The starting design was a 116-residue nanobody, modelled with its three binding loops (CDR1, CDR2 and CDR3) and part of its framework against a mostly helical surface of the target. That target was the N-terminal domain-containing protein of the co-chaperone DjlA, from a marine metagenome. Every structure and every binding effect described here was inferred by computation; none was observed in an experiment.

Target sequence: MVKNNQNEIDWIDHYGFILVAYAHMTDWYLADSELQVISEKMEFLLSSSNQPYESDQVAQKLIKVISRYESYKKEGDKMEALFKSCTTLNNEPWFDNLASALLLENLAEIAEADRKIEKTEIQFLKNIADVFGVSPPRI
Starting nanobody sequence: EVQLVESGGGQVETGGSLRLSCQASGSILEDLVVAWFRQRPGKEREFVATIGIDGGYTTYGSSVKGRFTISRDNAKSTVYLQMNSLKPEDTAVYYCYAAEGVDDSWGQGTQVTVSS

Backbone model:
Amino acid sequence: MVKNNQNEIDWIDHYGFILVAYAHMTDWYLADSELQVISEKMEFLLSSSNQPYESDQVAQKLIKVISRYESYKKEGDKMEALFKSCTTLNNEPWFDNLASALLLENLAEIAEADRKIEKTEIQFLKNIADVFGVSPPRI
Amino acid sequence: EVQLVESGGGQVETGGSLRLSCQASGSILEDLVVAWFRQRPGKEREFVATIGIDGGYTTYGSSVKGRFTISRDNAKSTVYLQMNSLKPEDTAVYYCYAAEGVDDSWGQGTQVTVSS
């Protein structure tokens, strides 16, 4: 049984926040296809960690991430929170160049999930890659 | 603190319908992301459906997609789960769950029993 402090923000919250914010900020809509991709990526990551989660706990974590994202009312505050999450995640000892490249591939997959890739999605992807010090994937 | 009260559970025959309600108090429903979970006998609790703020998105577990519909009525501070084409496998305690930023709350649960 996995136990965690549901009121604390950890690396999983930051990872999920990056996925949700990236999916939403470009058109102010979070498509069902994007949510499904996000959920699958979070479940895969959590099932592979030293801290496995049950499936209902993955859903709970994602719902809380979405709620925190939506609590930011201004676009500028959402953007600041996005890049703060990127820098915080980048400081995790396990988060190396391979892990960051995988996250960027996950973002690319989210951008392609509804067959609409916006210029802002491409630019955000490049900006996030710059924070991690790696090359962005092509989309 | 958000308080959640479920209602609408009960017994129904296979193929029937029920509508569950989750009434929220202690906060404005418009600020909540709301979900339904269920725990079937002998199983771990599982995700059923969620609805975002202002209904901007809905998502369903694969076993209920196409049969269940989540909706919200902010004026009544209530979220609904319309359950159609019920099967014995849908027998479970259904829990309302809500998140407001980093805070969350669970309802007490309501029993749904689908008879053969």
């Amino acid at each position: 049984m996995v136990k965690n402090n549901q009121n604390e923000i950890d690396w999983i919250d930051h990872y999920g926040f990056i996925l949700v914010a990236y999916a939403h900020m470009t058109d102010w809509y979070l498509a069902d296809s994007e949510l499904q991709v996000i959920s699958e990526k979070m479940e895969f990551l959590l099932s592979s960690s030293n801290q496995p989660y049950e499936s209902d706990q993955v859903a709970q974590k994602l719902i809380k991430v979405i709620s925190r994202y939506e609590s930011y009312k201004k676009e500028g505050d959402k953007m600041e929170a996005l890049f703060k999450s990127c820098t915080t995640l980048n400081n995790e000892p396990w988060f190396d160049n391979l892990a960051s490249a995988l996250l960027l591939e996950n973002l690319a997959e989210i951008a392609e999930a509804d067959r609409k890739i916006e210029k802002t999605e491409i630019q955000f992807l490049k900006n996030i890659a710059d924070v991690f010090g790696v090359s962005p994937p092509r989309i | 603190e958000v308080q959640l009260v479920e209602s609408g559970g009960g017994q129904v025959e296979t193929g029937g319908s029920l509508r569950l309600s989750c009434q929220a108090s202690g906060s404005i429903l418009e600020d909540l992301v709301v979900a339904w979970f269920r725990q079937r006998p002998g199983k771990e609790r599982e995700f059923v459906a969620t609805i975002g703020i202002d209904g901007g998105y809905t998502t369903y577990g694969s076993s209920v997609k196409g049969r269940f519909t989540i909706s919200r009525d902010n004026a009544k501070s209530t979220v609904y789960l319309q359950m159609n084409s019920l099967k014995p496998e849908d027998t479970a305690v259904y829990y309302c769950y809500a998140a407001e930023g980093v805070d969350d709350s669970w309802g007490q649960g309501t029993q749904v029993t689908v008879s053969s």

Residues are numbered sequentially along each chain, so the nanobody positions do not follow an antibody numbering scheme.

In the starting model, the centre of the interface was greasy. V33 in CDR1, the framework residues F37 and F47, and Y97 and A99 in CDR3 all lay against the target's I63, with V33 also reaching I66 and S67. In CDR2, I53 rested on the target's E70, and Y57 sat among L30, L35 and I66. In CDR3, the backbones of A99, E100 and G101 hydrogen-bonded to S67, while V102 covered I9. Charge pairs framed this core: binder R45 with target D56, K65 with D32, and D104 with K64. One framework residue, E44, sat close to a like charge, the target's E54.

The first mutant, V33T+T58S+A99L, was predicted to be strongly destabilizing for binding, and the starting design was kept. V33 had contacted I63, I66 and S67, and A99 had touched I63 and K64 while its backbone bonded to S67. T58, in CDR2, had made only slight contact with D32. With the three swaps in place, the model no longer settled on a trustworthy arrangement, so no new contacts could be read. A plausible reason is that threonine put a polar group where V33 had met a greasy patch, but the larger leucine at 99 may have contributed, and the mutant does not separate them.

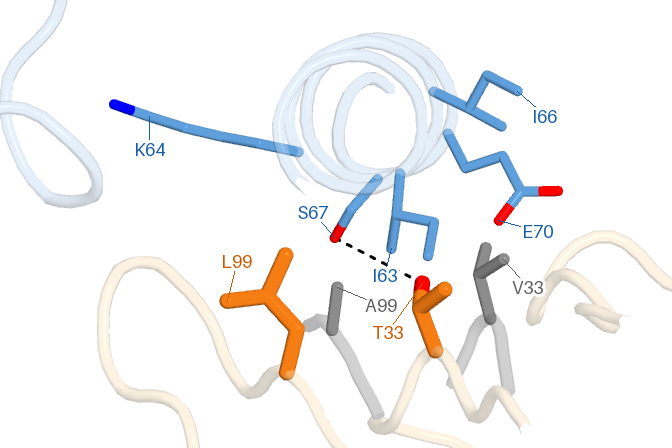
V33T and A99L in close-up, with the old side chains gray, the new ones orange and the target's I63, K64, I66, S67 and E70 blue. These views use one predicted model apiece and draw its polar contacts as dashes; the discussion ignores those that don't recur across predictions.

Following I53T+Y97D, the binder was predicted to bind the target much more weakly, and the starting design again stayed in place. I53 had rested on E70 from CDR2, and Y97 had covered Q60 and I63 from CDR3. Neither replacement could be placed reliably. Both swaps gave up greasy surface for smaller, more polar side chains, which may explain the loss, though not which swap caused it.

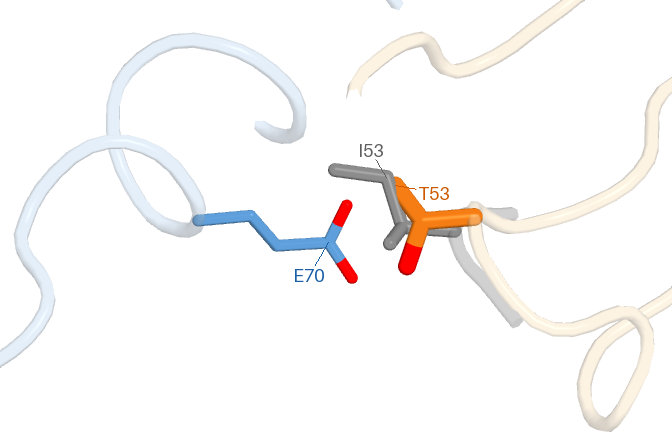
I53T in close-up, laid onto the earlier design's pose, beside the target's E70.

Under Y97N, tested alone, the predicted affinity moved sharply downward, and the swap was not carried forward. The tyrosine had laid its aromatic ring over Q60 and I63, and the model gave no dependable position for the asparagine that replaced it. In this version of the design, the likely cause was the loss of a large aromatic surface next to I63, which a small polar side chain could not replace.

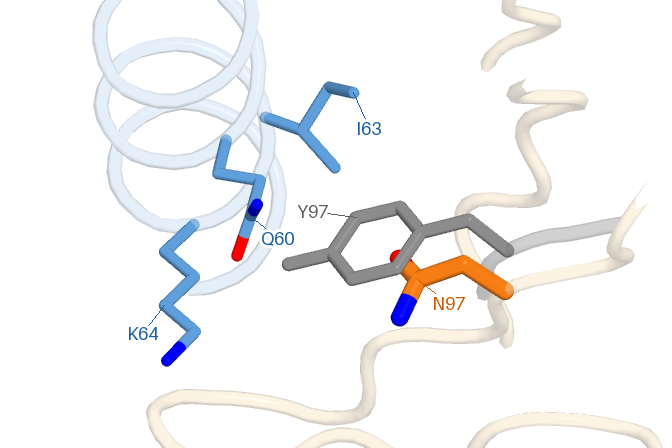
Y97N in close-up, with the target's Q60, I63 and K64.

Given I53M+E100K, the binder would likely bind the target better, so this mutant became the best design so far. In CDR2, M53 kept the contact with E70, extended it to S67, and added a hydrogen bond from its own backbone to E70. In CDR3, E100 had bonded to S67 through its backbone; K100 gave that up and only grazed the same residue. The longer, flexible methionine probably covered more of the target than isoleucine had, but the two swaps came together and their shares are unknown.

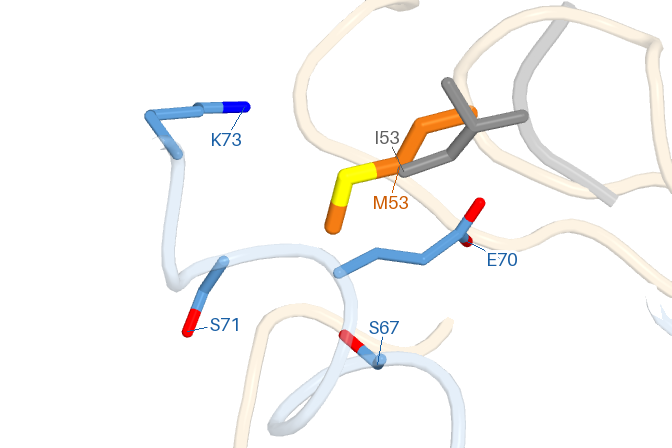
I53M in close-up, with the target's S67, E70, S71 and K73.

K100Y+V102A in the binder was expected to leave affinity for the target intact, and the best design so far did not change. Y100 regained a backbone hydrogen bond to S67, which K100 had lacked. A102 still touched I9, as V102 had, and its backbone now bonded to K64. These gains brought no predicted benefit. One reading is that the smaller alanine offered less greasy surface to I9, offsetting them.

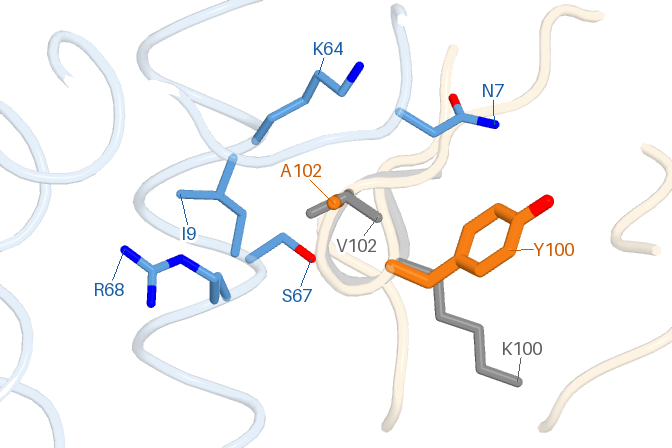
V102A and K100Y in close-up, with the target's N7, I9, K64, S67 and R68.

Y57A+Y97V+G101D was predicted to be strongly destabilizing for binding, and it was set aside. In the best design so far, Y57 had hydrogen-bonded to H24 and lain against H24, Y29, L30 and E70. Y97 had covered Q60 and I63, and the backbone of G101 had bonded to S67. After the swaps, the binder had no well-defined placement on the target. Two large aromatic side chains had been cut down at once, which probably cost a good deal of contact surface, but G101D cannot be excluded as a cause.

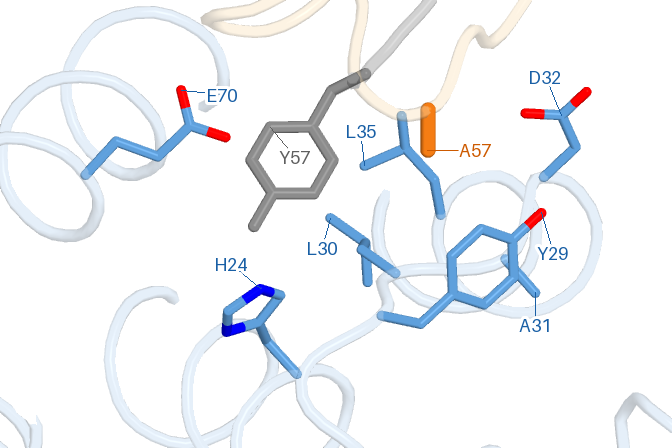
Y57A in close-up, with the target's H24, Y29, L30, A31, D32, L35 and E70.

Following T50I+M53N+D54K, all in CDR2, the binder was predicted to bind the target much more weakly, and the best design so far remained. This mutant did settle into a readable pose. I50 lay against I63, where T50 had made only slight contact. N53 kept the backbone bond to E70 and formed another hydrogen bond with that residue, but it lost M53's contact with S67. D54 had sat near E70, a like charge; K54 removed that clash yet found no lasting partner. Y57 also gained a hydrogen bond to E70. The listed contacts do not account for so large a predicted loss.

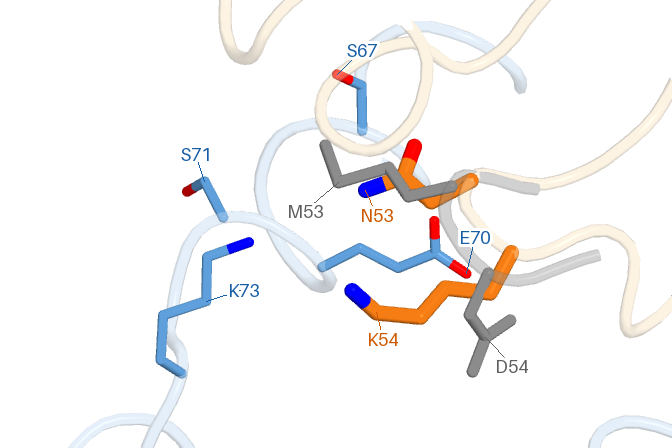
M53N and D54K in close-up, with the target's S67, E70, S71 and K73.

Under M53K, a single swap, the predicted affinity moved sharply downward, and M53 was retained. The methionine had covered S67 and E70 and had bonded to E70 through its backbone. With lysine there, the modelled complex lost its defined arrangement, even though E70 carries the opposite charge. The likely reason is that this spot relied on M53's greasy surface, which a charged side chain did not replace.

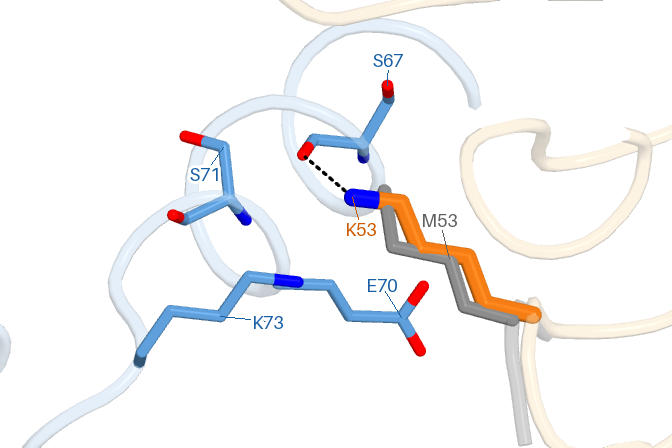
M53K in close-up, with the target's S67, E70, S71 and K73.

Given G101L+V102I, the binder would likely bind the target worse, a plain rather than a drastic loss, and neither swap was kept. L101 preserved the backbone hydrogen bond to S67 that G101 had made. I102 still covered I9 and reached N7 as well. Farther away, Y57 lost its contact with L30. The added bulk in CDR3 may have shifted the binder slightly, though the contacts do not show which swap was responsible.

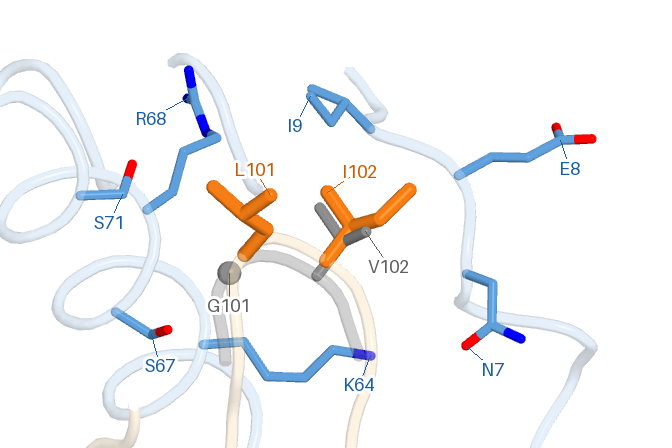
V102I and G101L in close-up, with the target's N7, E8, I9, K64, S67, R68 and S71.

Y57I in the binder was expected to raise affinity for the target, and it was carried forward in a new best design so far. Y57 had bonded to H24 and touched H24, Y29, L30 and E70. I57 gave up the hydrogen bond and the contact with Y29, kept H24, L30 and E70, and added I66. As the only swap, it can be credited with the predicted gain. A compact greasy side chain probably suited the neighbouring L30 and I66 better than tyrosine, whose hydroxyl is polar.

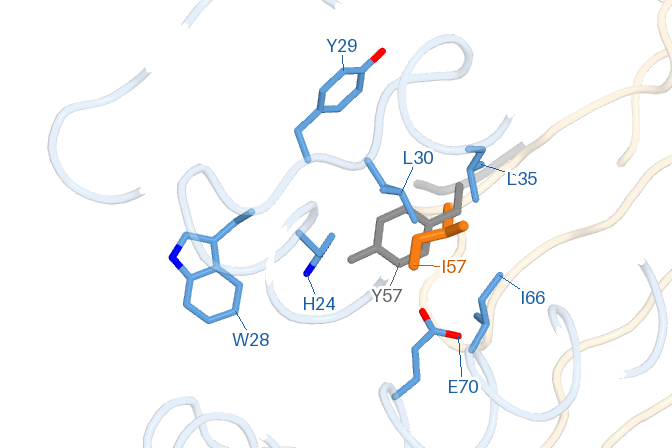
Y57I in close-up, with the target's H24, W28, Y29, L30, L35, I66 and E70.

T50P+G52K was predicted to be strongly destabilizing for binding, and the best design so far was kept. T50 had touched I63, a contact P50 did not maintain. G52 had barely met E70, whereas K52 lay against both I66 and E70. At the same time, I57 lost its contacts with L30, I66 and E70. Small gains appeared elsewhere: R45 against D56, T58 against L35, and a backbone bond from V102 to K64. The long lysine, in place of a glycine with no side chain, may have crowded I57 away from its greasy neighbours, but T50P could also have contributed.

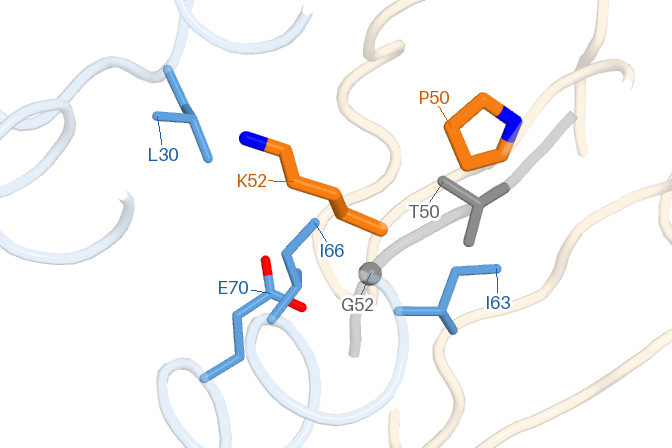
G52K and T50P in close-up, with the target's L30, I63, I66 and E70.

Following G55P+G56R+V102Q, the binder was predicted to bind the target more strongly, and all three swaps entered the best design so far. Positions 55 and 56, in CDR2, had no lasting contact with the target before or after. In CDR3, V102 had only brushed Q6, N7, I9 and K64, while Q102 made a firmer contact with I9. Nearby, the backbone of D54 gained a hydrogen bond to E70 and was no longer flagged as a like charge beside it, and T59 gained a hydrogen bond to Q36. I57 lost its contact with I66. Replacing two glycines may have made the CDR2 loop less flexible and helped it hold these contacts, but the gain belongs to the three swaps together.

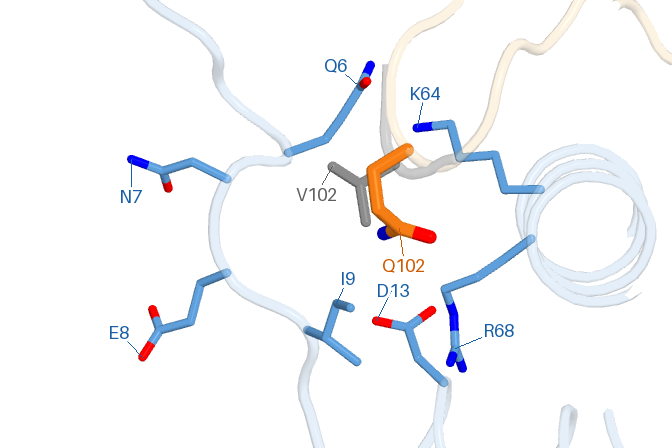
V102Q in close-up, with the target's Q6, N7, E8, I9, D13, K64 and R68.

Under Y97D, now tested alone in the improved design, the predicted affinity did not move, and Y97 was retained. The aspartate only grazed I63, where the tyrosine had covered both Q60 and I63. T50 also lost its contact with I63, and D104 lost its salt bridge with K64. Contact losses like these would suggest weaker binding, and nothing in the model explains why none was predicted. The result shows that the tyrosine was not strictly required in this later version, even though Y97N had been costly in the starting design.

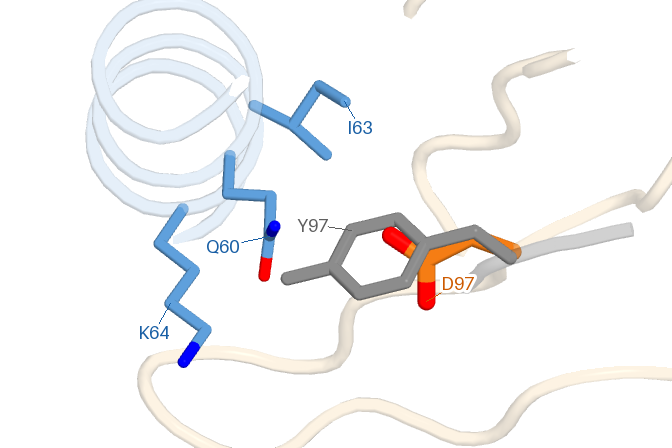
Y97D in close-up, with the target's Q60, I63 and K64.

Given K100R, the binder would likely bind the target no differently, and the lysine stayed. Both side chains made only a glancing contact with S67, although A99 next door lost its contact with I63. Arginine keeps lysine's positive charge and is similarly long, which fits the unchanged prediction.

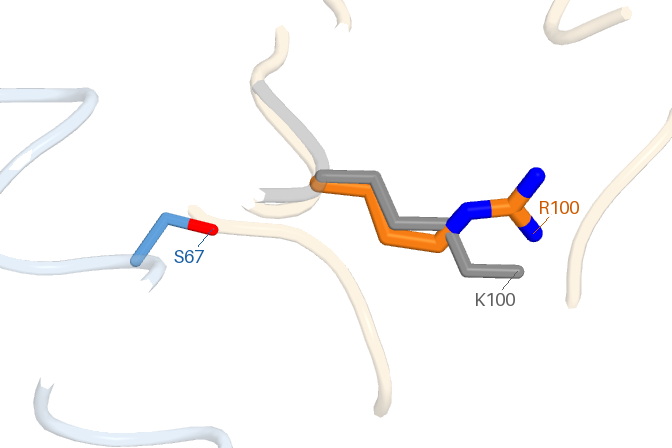
K100R in close-up, with the target's S67.

D103Q in the binder was expected to leave affinity for the target intact, and it was not carried forward. Neither the aspartate nor the glutamine made lasting contact with the target from this CDR3 position. Removing the negative charge therefore probably had little to disturb.

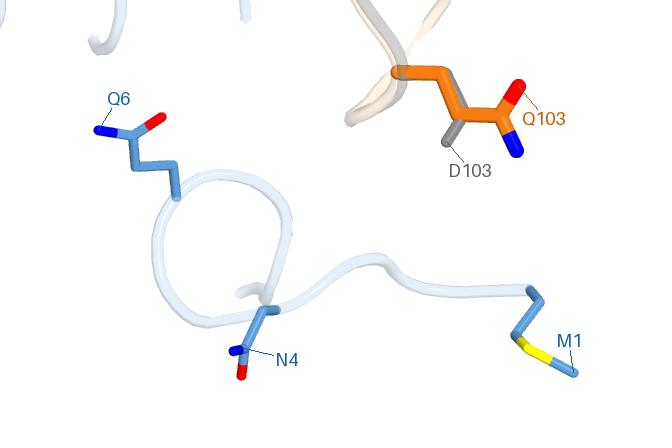
D103Q in close-up, with the target's M1, N4 and Q6.

D54I+D104E was predicted to be strongly destabilizing for binding, and the best design so far stood. On paper, little had been lost. I54 kept the backbone hydrogen bond to E70, and E104 kept both its contact and its salt bridge with K64. I57 even regained I66. The contacts do not explain the predicted loss, nor do they show which swap caused it.

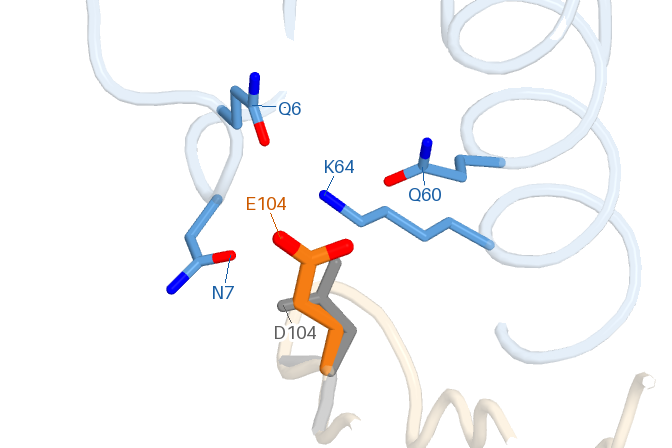
D104E in close-up, with the target's Q6, N7, Q60 and K64.

Following I57V+Y97T+D104Y, the binder was predicted to bind the target much more weakly, and none of the swaps was adopted. I57 had touched L30 and E70, Y97 had covered Q60 and I63, and D104 had paired with K64. The replacements left the model without a clear docking position. Losing the negative charge opposite K64 is one plausible reason, but two other contact residues changed at the same time.

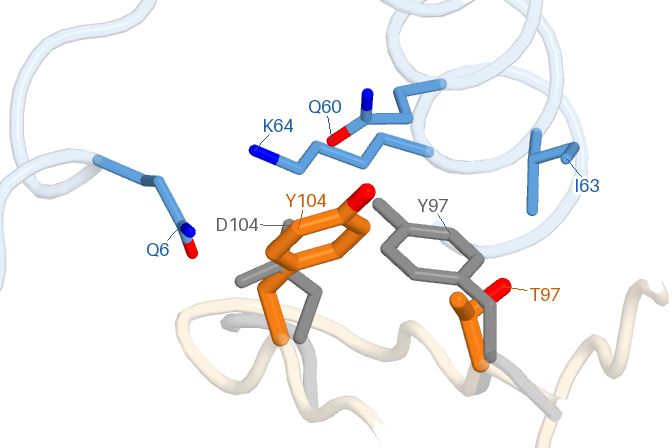
D104Y and Y97T in close-up, laid onto the earlier design's pose, with the target's Q6, Q60, I63 and K64.

Under M53I+Y97R+D103W, the predicted affinity moved sharply downward, and the best design so far was left unchanged. M53 had covered E70 and bonded to it through its backbone, Y97 had lain over Q60 and I63, and D103 had touched nothing lasting. No reliable pose emerged from the combination. Isoleucine at 53 had been workable in the starting design, so M53I alone seems an unlikely full explanation, but the mutant cannot divide the loss among its swaps.

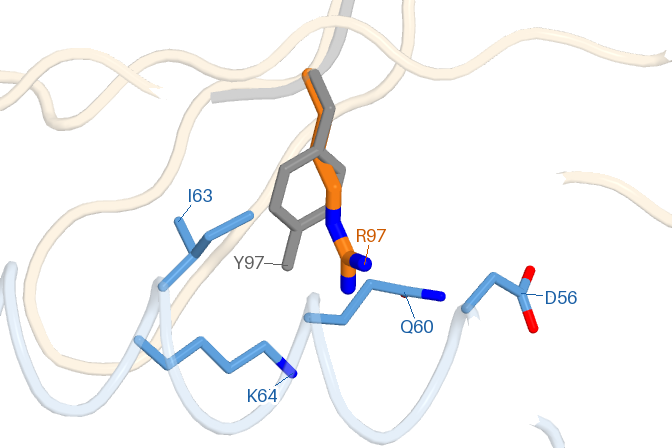
Y97R in close-up, laid onto the earlier design's pose, with the target's D56, Q60, I63 and K64.

The best design overall was therefore the one reached with G55P+G56R+V102Q. It combined those swaps with I53M, E100K and Y57I, and it was predicted to bind far better than the starting design.

Final nanobody sequence: EVQLVESGGGQVETGGSLRLSCQASGSILEDLVVAWFRQRPGKEREFVATIGMDPRITTYGSSVKGRFTISRDNAKSTVYLQMNSLKPEDTAVYYCYAAKGQDDSWGQGTQVTVSS

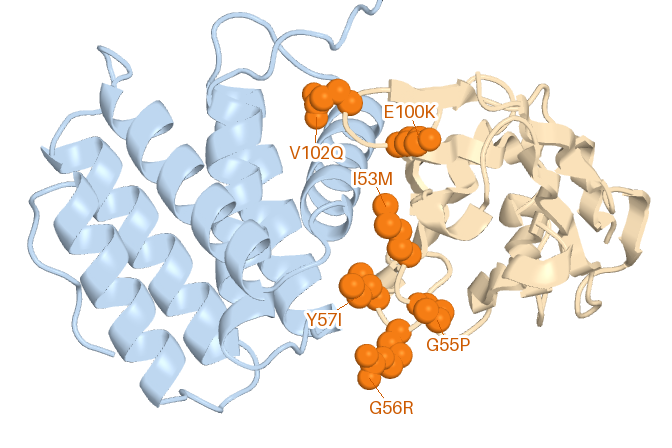
The whole final complex, with the target pale blue, the binder pale orange, and the side chains that differ from the start shown as orange spheres.

Taken together, the predictions favor a binder that sets a greasy centre against the target's I63 and I66, and surrounds it with matched charges and backbone hydrogen bonds. In the final model, V33, A35, F37, F47, T50, Y97 and A99 gathered around I63 and its neighbours. Position 57 favored a compact greasy side chain: isoleucine was the one swap there tested alone, and it improved on tyrosine. Position 53 favored methionine. Lysine there was costly on its own, and threonine and asparagine appeared only in mutants that lost affinity, so polar or charged side chains look risky at that spot.

Position 97 calls for more caution. Tyrosine is the safer choice, since asparagine alone was costly in the starting design, yet aspartate was tolerated later. At the edges, the predictions favor keeping acidic D104 opposite K64, basic R45 opposite D56 and basic K65 opposite D32, although R45 and K65 were never varied and D104 changed only alongside other residues. G101 is best left alone, because both mutants that altered it lost affinity, again in company.

Other positions gave more room. Lysine and arginine were equivalent at 100, and D103 could become glutamine without predicted cost. Proline at 55, arginine at 56 and glutamine at 102 helped as a set, with no evidence for any one of them alone. The main things to avoid are polar replacements in the greasy centre, extra bulk at G52 or G101, and trust in contacts alone, since some mutants kept most of theirs and were still predicted to bind much worse.